Scientist: The target is a RidA family protein from Streptomyces: MTAEVRKVVTGAPWEDQFGYSRAVRLPNGLVLVSGCTSVVGGQIAGGGPYEQAMNSFNVAFGALKQLDMGPEHVVRTRMYITHARDVDEVGRAHKELFDSVRPAASMIIVSGFVDPSLVVEVEVEAFRGDAA

The starting binder is a nanobody: QVQLVESGGGLVQTGDSLRLSCAASGRTFRIYGMGWFRQAPGKERELVAAITPGGDSAYYADFAKGRFTISRDNAKNMLYLRMSSLKPEDTAVYYCAAIYDLDSANIEENVEYWGQGTQVTVSS

This is the structural model for those sequences.
Amino acid sequence: MTAEVRKVVTGAPWEDQFGYSRAVRLPNGLVLVSGCTSVVGGQIAGGGPYEQAMNSFNVAFGALKQLDMGPEHVVRTRMYITHARDVDEVGRAHKELFDSVRPAASMIIVSGFVDPSLVVEVEVEAFRGDAA
Amino acid sequence: QVQLVESGGGLVQTGDSLRLSCAASGRTFRIYGMGWFRQAPGKERELVAAITPGGDSAYYADFAKGRFTISRDNAKNMLYLRMSSLKPEDTAVYYCAAIYDLDSANIEENVEYWGQGTQVTVSS
Repeated sequence: MTAEVRKVVTGAPWEDQFGYSRAVRLPNGLVLVSGCTSVVGGQIAGGGPYEQAMNSFNVAFGALKQLDMGPEHVVRTRMYITHARDVDEVGRAHKELFDSVRPAASMIIVSGFVDPSLVVEVEVEAFRGDAA
Repeated sequence: QVQLVESGGGLVQTGDSLRLSCAASGRTFRIYGMGWFRQAPGKERELVAAITPGGDSAYYADFAKGRFTISRDNAKNMLYLRMSSLKPEDTAVYYCAAIYDLDSANIEENVEYWGQGTQVTVSS
């Protein structure tokens, strides 16, 4: 109960405004990463769904790195997309990143994101036990 | 698990152009944002330019804007830096870097892999 939770805070305005962290690591080695989108330096990066997925997962991997984790520790992904026709492009990005890891995964169609030019948001969960 | 090998450095004169290359091997290149850093003698290493995993967006240090162009070829696993209008103050070892998350205030902390560096020397 008093176990330490490590947090990643990026300084993004919404973290302070809405009271959330980029990622948290529980004492048991579970990491939860908040939804990531293709935003770099306050600007949307990438063009289509493939590029946005790749950029979004790259943001998540940065958070994992700060918590002593990498893509190899990902056990769960969720991919939120705004258009059903984008499944194949986002799925291709996921396979390129995770084919050697094969996490539990969901692809979910949603009505939209905060910025309408975003077409992909991703979440990851990762696990790395404390004991060797 | 990723090796980055820079090439294309050398001795050039003020005003010359030079293209640096970085060949990546091992893990899938497109998983990473990529960047070029440089370190002059007696100075701290600094970001020159960075580019997103898909190559869609590029970012430059102030000294590089208008003179340097970063690009990548994901099919060939190559990263490039075209440098034009070179000045003596551009003299440095240039490093290729594979990066998670380009949005960090200290992007260097997110570098996962570094190359060995290639020397660029610009004479007056």

Where do they meet?

Colleague: Mainly along the target's helix carrying N55, N58, F61 and K65, with the loop around V40 on one side and E96 and L97 on the other. All three of the nanobody's binding loops, the CDRs, take part. Numbering is sequential along each chain, not an antibody scheme. Every structure and every effect on binding here is a computational prediction, not a measurement. Each mutant is built on, and compared with, the best design so far, called the reference.

Scientist: The binder's S57, in CDR2, only grazes the target's A45 and G46. I'm curious whether S57F leaves the target bound more firmly.

Colleague: No, about as firmly, by prediction, so the reference stands. The ring lies against the target's V40, Q43 and A45, but that extra contact brings no evident gain.

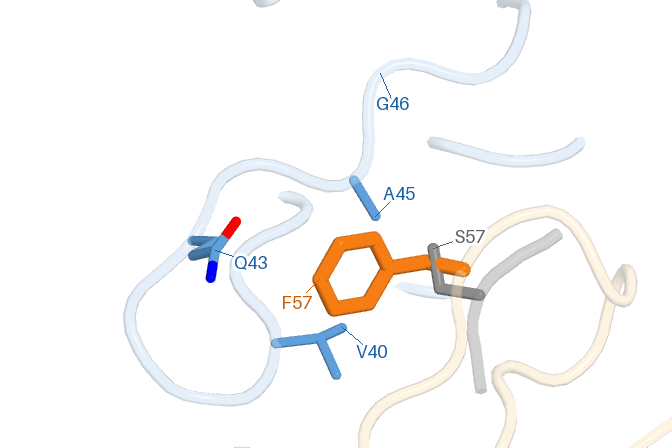
S57F near the target's V40, Q43, A45 and G46, with the old side chain gray, the new one orange and target residues blue. Only one of the repeated predictions is pictured each time, with dashes for its possible hydrogen bonds; the text follows the consensus of the predictions, so the two can differ.

Scientist: How is binding affected by T52G? That CDR2 threonine rests against the target's N55.

Colleague: Positively, in the prediction, and this becomes the reference. Glycine hardly reaches N55, and the binder's Y59 and D103 let go of the target's V40 and G41. However, the binder's P53 now meets M54, and its D56 gains a backbone hydrogen bond to E51. Removing the side chain probably lets CDR2 settle against the helix.

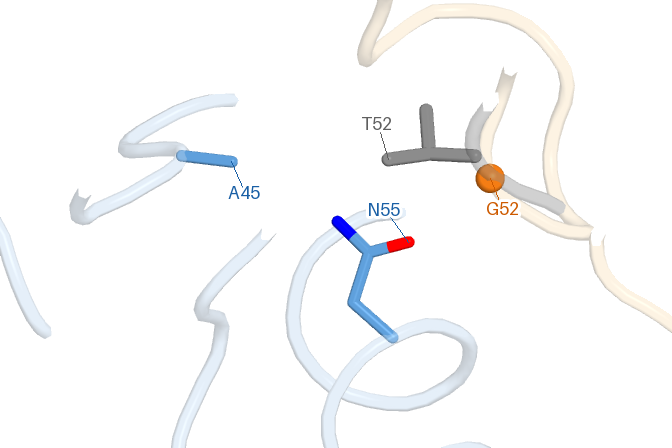
T52G beside the target's A45 and N55.

Scientist: The binder's S57 now touches the target's V40 and hydrogen-bonds to E51 and N55. Does S57T favor binding or disfavor it?

Colleague: It strongly disfavors predicted binding, so serine stays. Threonine keeps the hydrogen bonds and adds contact with A45 and E51, so the contacts don't explain the drop. Its branched side chain may strain the loop.

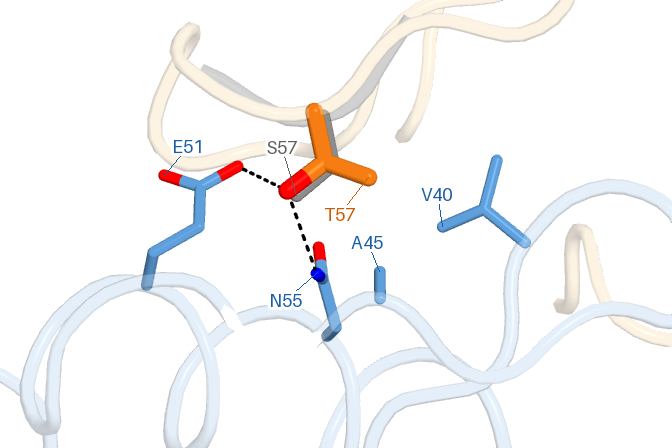
S57T among the target's V40, A45, E51 and N55.

Scientist: The binder's G52 just brushes the target's N55. Is the target held more firmly with G52N?

Colleague: No, far less firmly, as modelled. Asparagine contacts V40 and N55, but the binder's P53 loses M54 and its D56 loses the bond to E51. Those came with glycine, which suggests that a side chain here props CDR2 away from the helix.

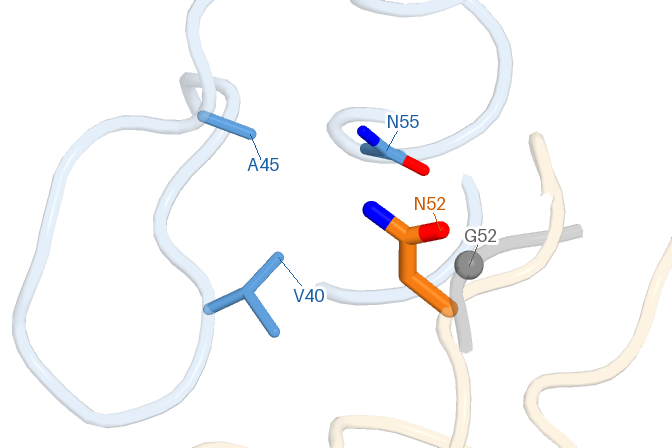
G52N with the target's V40, A45 and N55.

Scientist: In CDR3, the binder's Y100 lies against the target's F61, K65 and P71. What does Y100L do to binding?

Colleague: It improves predicted binding and is carried forward. Leucine keeps only F61, while the binder's I31 gains contact with F61 and its D103 with V59. A nonpolar side chain suits that aromatic ring, and the benefit may come from how the neighbors settle.

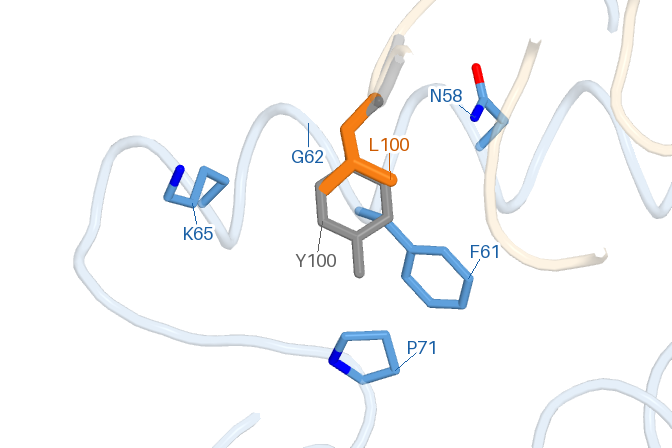
Y100L near the target's N58, F61, G62, K65 and P71.

Scientist: Back at the binder's G52, with its faint touch on the target's N55, does G52Y help or hinder?

Colleague: It is predicted to hinder a great deal. Tyrosine reaches V39, V40, A45 and N55 and hydrogen-bonds to the V39 backbone, but the binder's D56 and S57 lose their bonds to E51. Again, filling this space seems to cost CDR2 its seat.

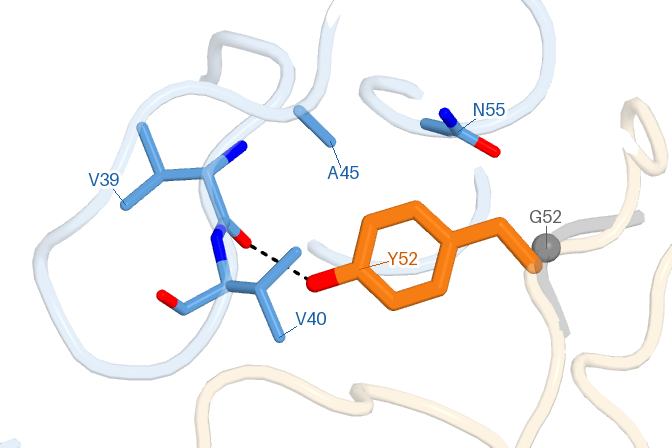
G52Y among the target's V39, V40, A45 and N55.

Scientist: The binder's I99, in CDR3, has a backbone hydrogen bond to the target's N58. Would I99F bind more firmly?

Colleague: No, much less firmly, by prediction. That bond goes, as does the contact between the binder's D101 and the target's V59. The ring offers the target almost nothing and probably disturbs the shape of CDR3.

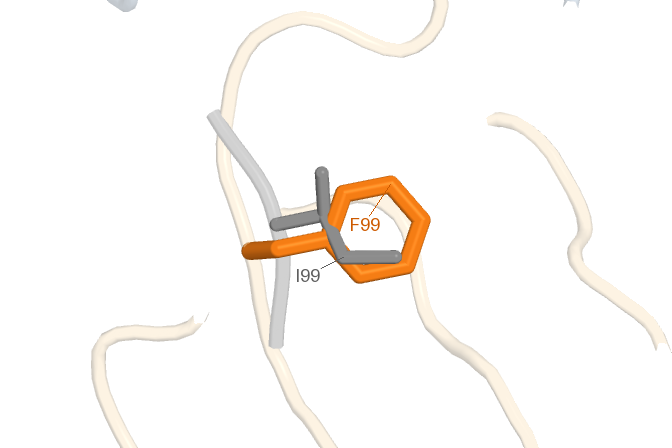
I99F, with no target residue close enough to be drawn.

Scientist: The binder's D101 touches the target's V59 and bonds to N58 through its backbone. How does binding respond to D101G?

Colleague: Positively, as computed, making this the reference. The bonds to N58 survive without the side chain. The binder's E112 loses its salt bridge with the target's K65, while its V111 gains a backbone hydrogen bond there. Glycine plausibly fits closer to the helix and avoids burying a charge beside nonpolar V59.

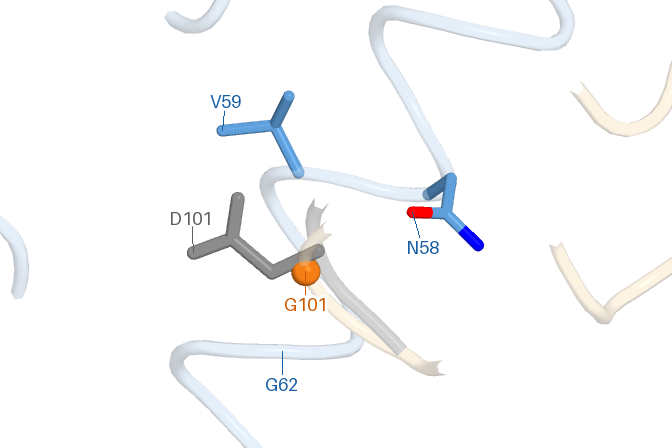
D101G beside the target's N58, V59 and G62.

Scientist: Next door, the binder's L102 makes backbone hydrogen bonds to the target's G41 and N58. Is L102S favorable or unfavorable?

Colleague: Unfavorable, in the prediction, so leucine stays. Those bonds disappear, and serine only skims T10, V39, G42 and V59. Leucine may hold the backbone in position, so a side chain can matter even when the bonds are made by the main chain.

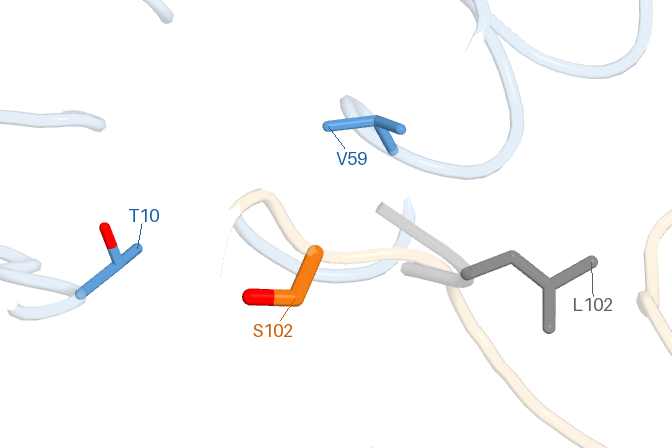
L102S near the target's T10 and V59, with the old binder laid onto the new pose.

Scientist: In CDR2, the binder's P53 sits against the target's M54 and N58. Does P53T give a firmer hold?

Colleague: No, the modelled hold is far weaker. Threonine keeps M54 and gains a backbone hydrogen bond to N55, but loses N58. Proline's rigid ring probably sets the turn in a way that a new bond can't replace.

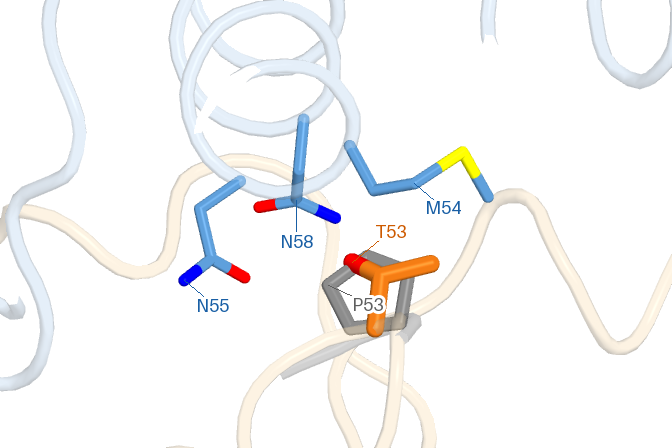
P53T with the target's M54, N55 and N58.

Scientist: How is binding affected by S57G, given that the binder's serine hydrogen-bonds to the target's E51 and N55?

Colleague: Negatively, by prediction. Those bonds vanish, the binder's D56 loses its own to E51, and glycine scarcely meets V40, A45 and N55. With CDR2 seated this way, the hydroxyl seems useful, though threonine shows that a hydroxyl alone isn't enough.

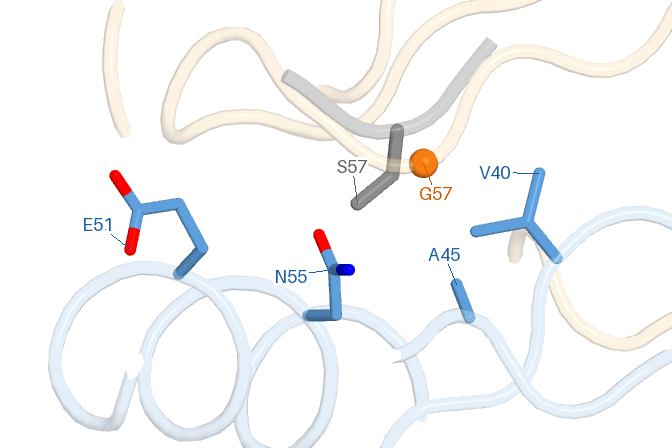
S57G among the target's V40, A45, E51 and N55.

Scientist: The binder's L100 leans on the target's F61. Does L100W favor binding or disfavor it?

Colleague: Neither, the prediction suggests, and leucine remains. Tryptophan reaches F61, G70 and P71, but the binder's I31 loses F61 and its bond to N58, so gains and losses may cancel. Since this large ring is tolerated, size alone can't explain why leucine outdoes tyrosine.

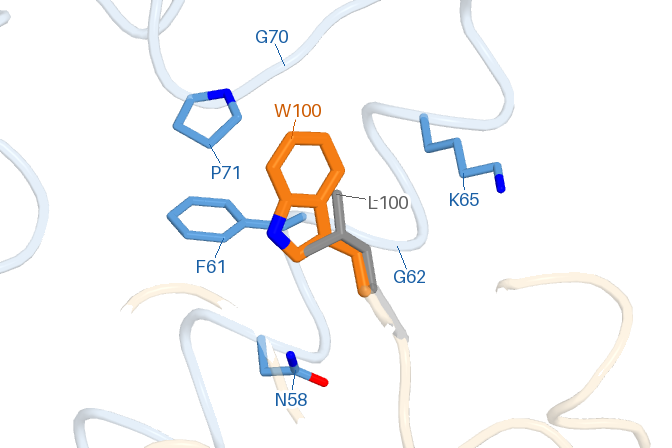
L100W near the target's N58, F61, G62, K65, G70 and P71.

Scientist: In CDR1, the binder's I31 touches the target's F61, P71 and L97, with a backbone bond to N58. Is I31A bound more firmly?

Colleague: No, about as firmly, as modelled, so the reference is unchanged. Alanine keeps the bond and F61. The reach to P71 and L97 apparently adds little.

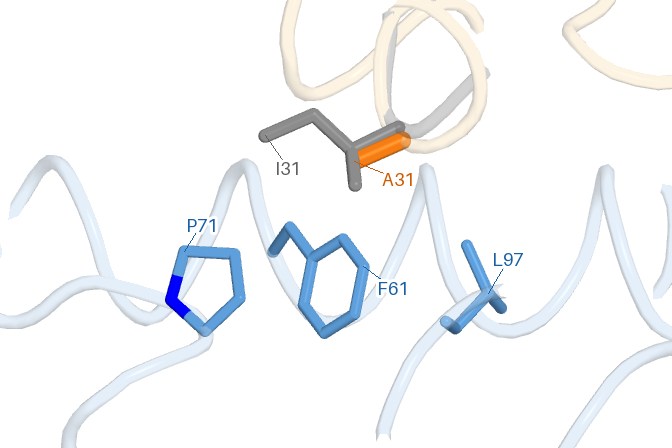
I31A beside the target's F61, P71 and L97.

Scientist: The binder's R27, also in CDR1, has no lasting contact with the target. What effect does R27I have?

Colleague: Hardly any on predicted binding, and arginine stays. Isoleucine finds no lasting partner either, so there is probably little to gain or lose.

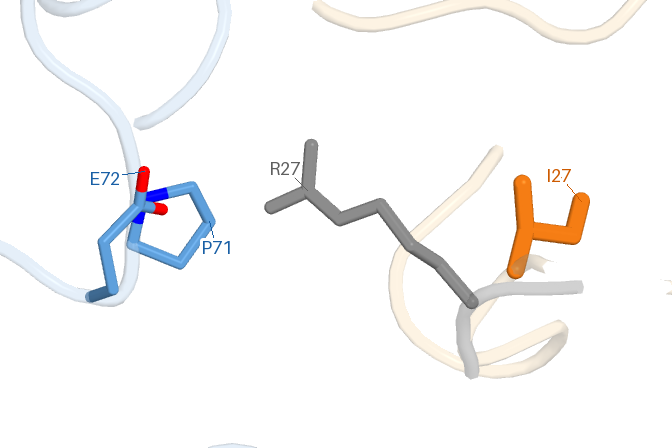
R27I with the target's P71 and E72.

Scientist: Does reversing the charge of that unengaged arginine, with R27D, help or hurt?

Colleague: Neither, as computed. Aspartate also stays clear of the target. Positive, nonpolar and negative side chains fare alike, as expected of a position outside the interface.

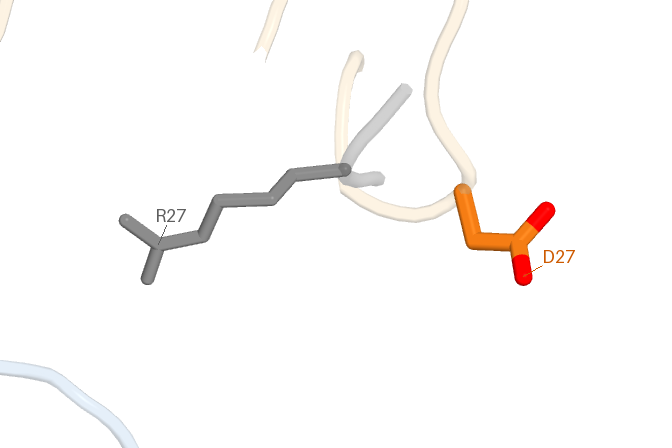
R27D, with the old binder laid onto the new pose and no target residue near enough to be drawn.

Scientist: In CDR3, the binder's D103 rests against the target's V39 and V59. I'm curious whether D103F tightens binding.

Colleague: No, predicted binding is far weaker. Phenylalanine keeps both valines and adds T10 and a backbone hydrogen bond with G42, so the contacts don't account for it. The target's R22 is nearby, and might prefer an acidic neighbor, but that is a guess.

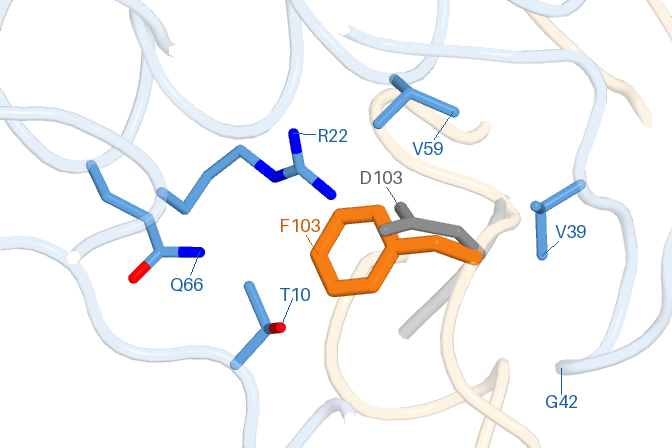
D103F among the target's T10, R22, V39, G42, V59 and Q66.

Scientist: The binder's G101 bonds through its backbone to the target's N58. How does G101S affect binding?

Colleague: Very negatively, in the prediction. Those bonds are lost, although the binder's L100 picks one up, and serine merely grazes N58, V59 and G62. Glycine outdoes both serine and aspartate, suggesting little room against the helix, though it is unclear why aspartate keeps the bonds and serine doesn't.

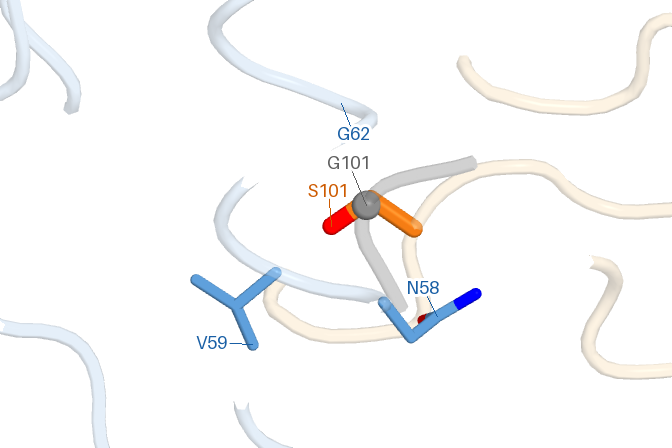
G101S beside the target's N58, V59 and G62.

Scientist: In CDR2, the binder's D56 touches the target's E51 and has a backbone bond to it, despite their like charges. Is D56E favorable or unfavorable?

Colleague: Neither, it seems from the prediction, so aspartate stays. Glutamate keeps the same contacts and the same charge, which probably explains the tie.

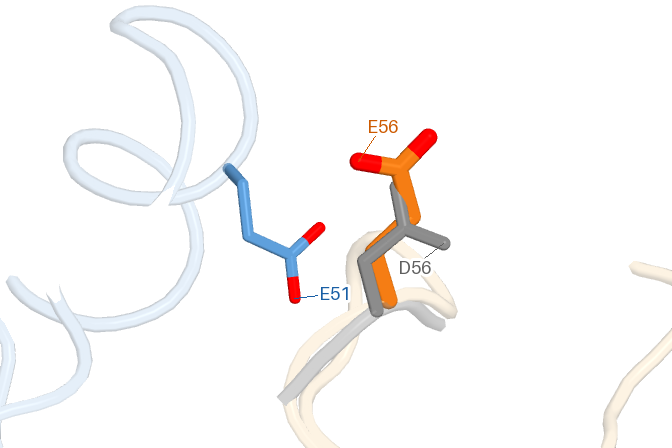
D56E next to the target's E51.

Scientist: Which design comes out best overall?

Colleague: The one carrying T52G, Y100L and D101G. It is predicted to bind far better than the start, with a confidently modelled interface. Its sequence is: QVQLVESGGGLVQTGDSLRLSCAASGRTFRIYGMGWFRQAPGKERELVAAIGPGGDSAYYADFAKGRFTISRDNAKNMLYLRMSSLKPEDTAVYYCAAILGLDSANIEENVEYWGQGTQVTVSS

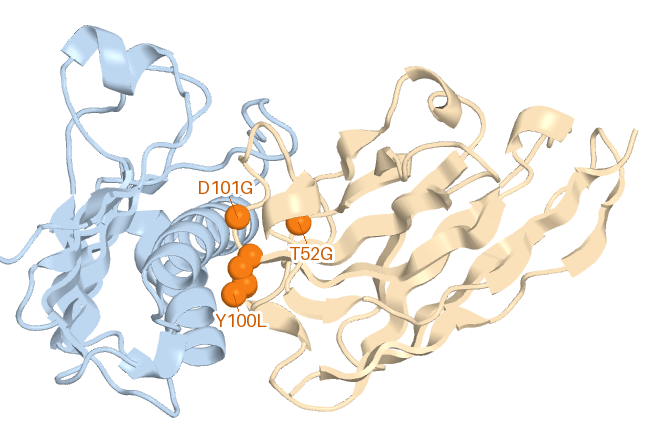
The whole final complex, with the target pale blue, the binder pale orange and side chains that differ from the start as orange spheres.

Scientist: So what does this target want from a binder?

Colleague: The predictions favor loops that lie close against its central helix. The target's N58 is the hub, bonding to the binder's backbone at I31, I99, G101 and L102. That arrangement does best with glycine at 101, flanked by I99, L102 and D103. In CDR2, the predictions favor glycine at 52, proline at 53 against the target's M54, and serine at 57 bonding to its E51 and N55. The target's F61 suits a hydrophobic partner at binder position 100, leucine or tryptophan.

At the edges, the binder's R30 forms a salt bridge with the target's E96, though no replacement tests it. The bridge from the binder's E112 to K65 seems dispensable, since it returns in tied and weaker mutants alike. Binder positions 27, 31 and 56 tolerate the replacements tried.

The predictions argue against side chains at binder positions 52 and 101, phenylalanine at 99 or 103, threonine at 53 or 57, and trimming L102 or S57. Extra contacts alone are a poor guide here, because each modelled improvement comes from a smaller residue.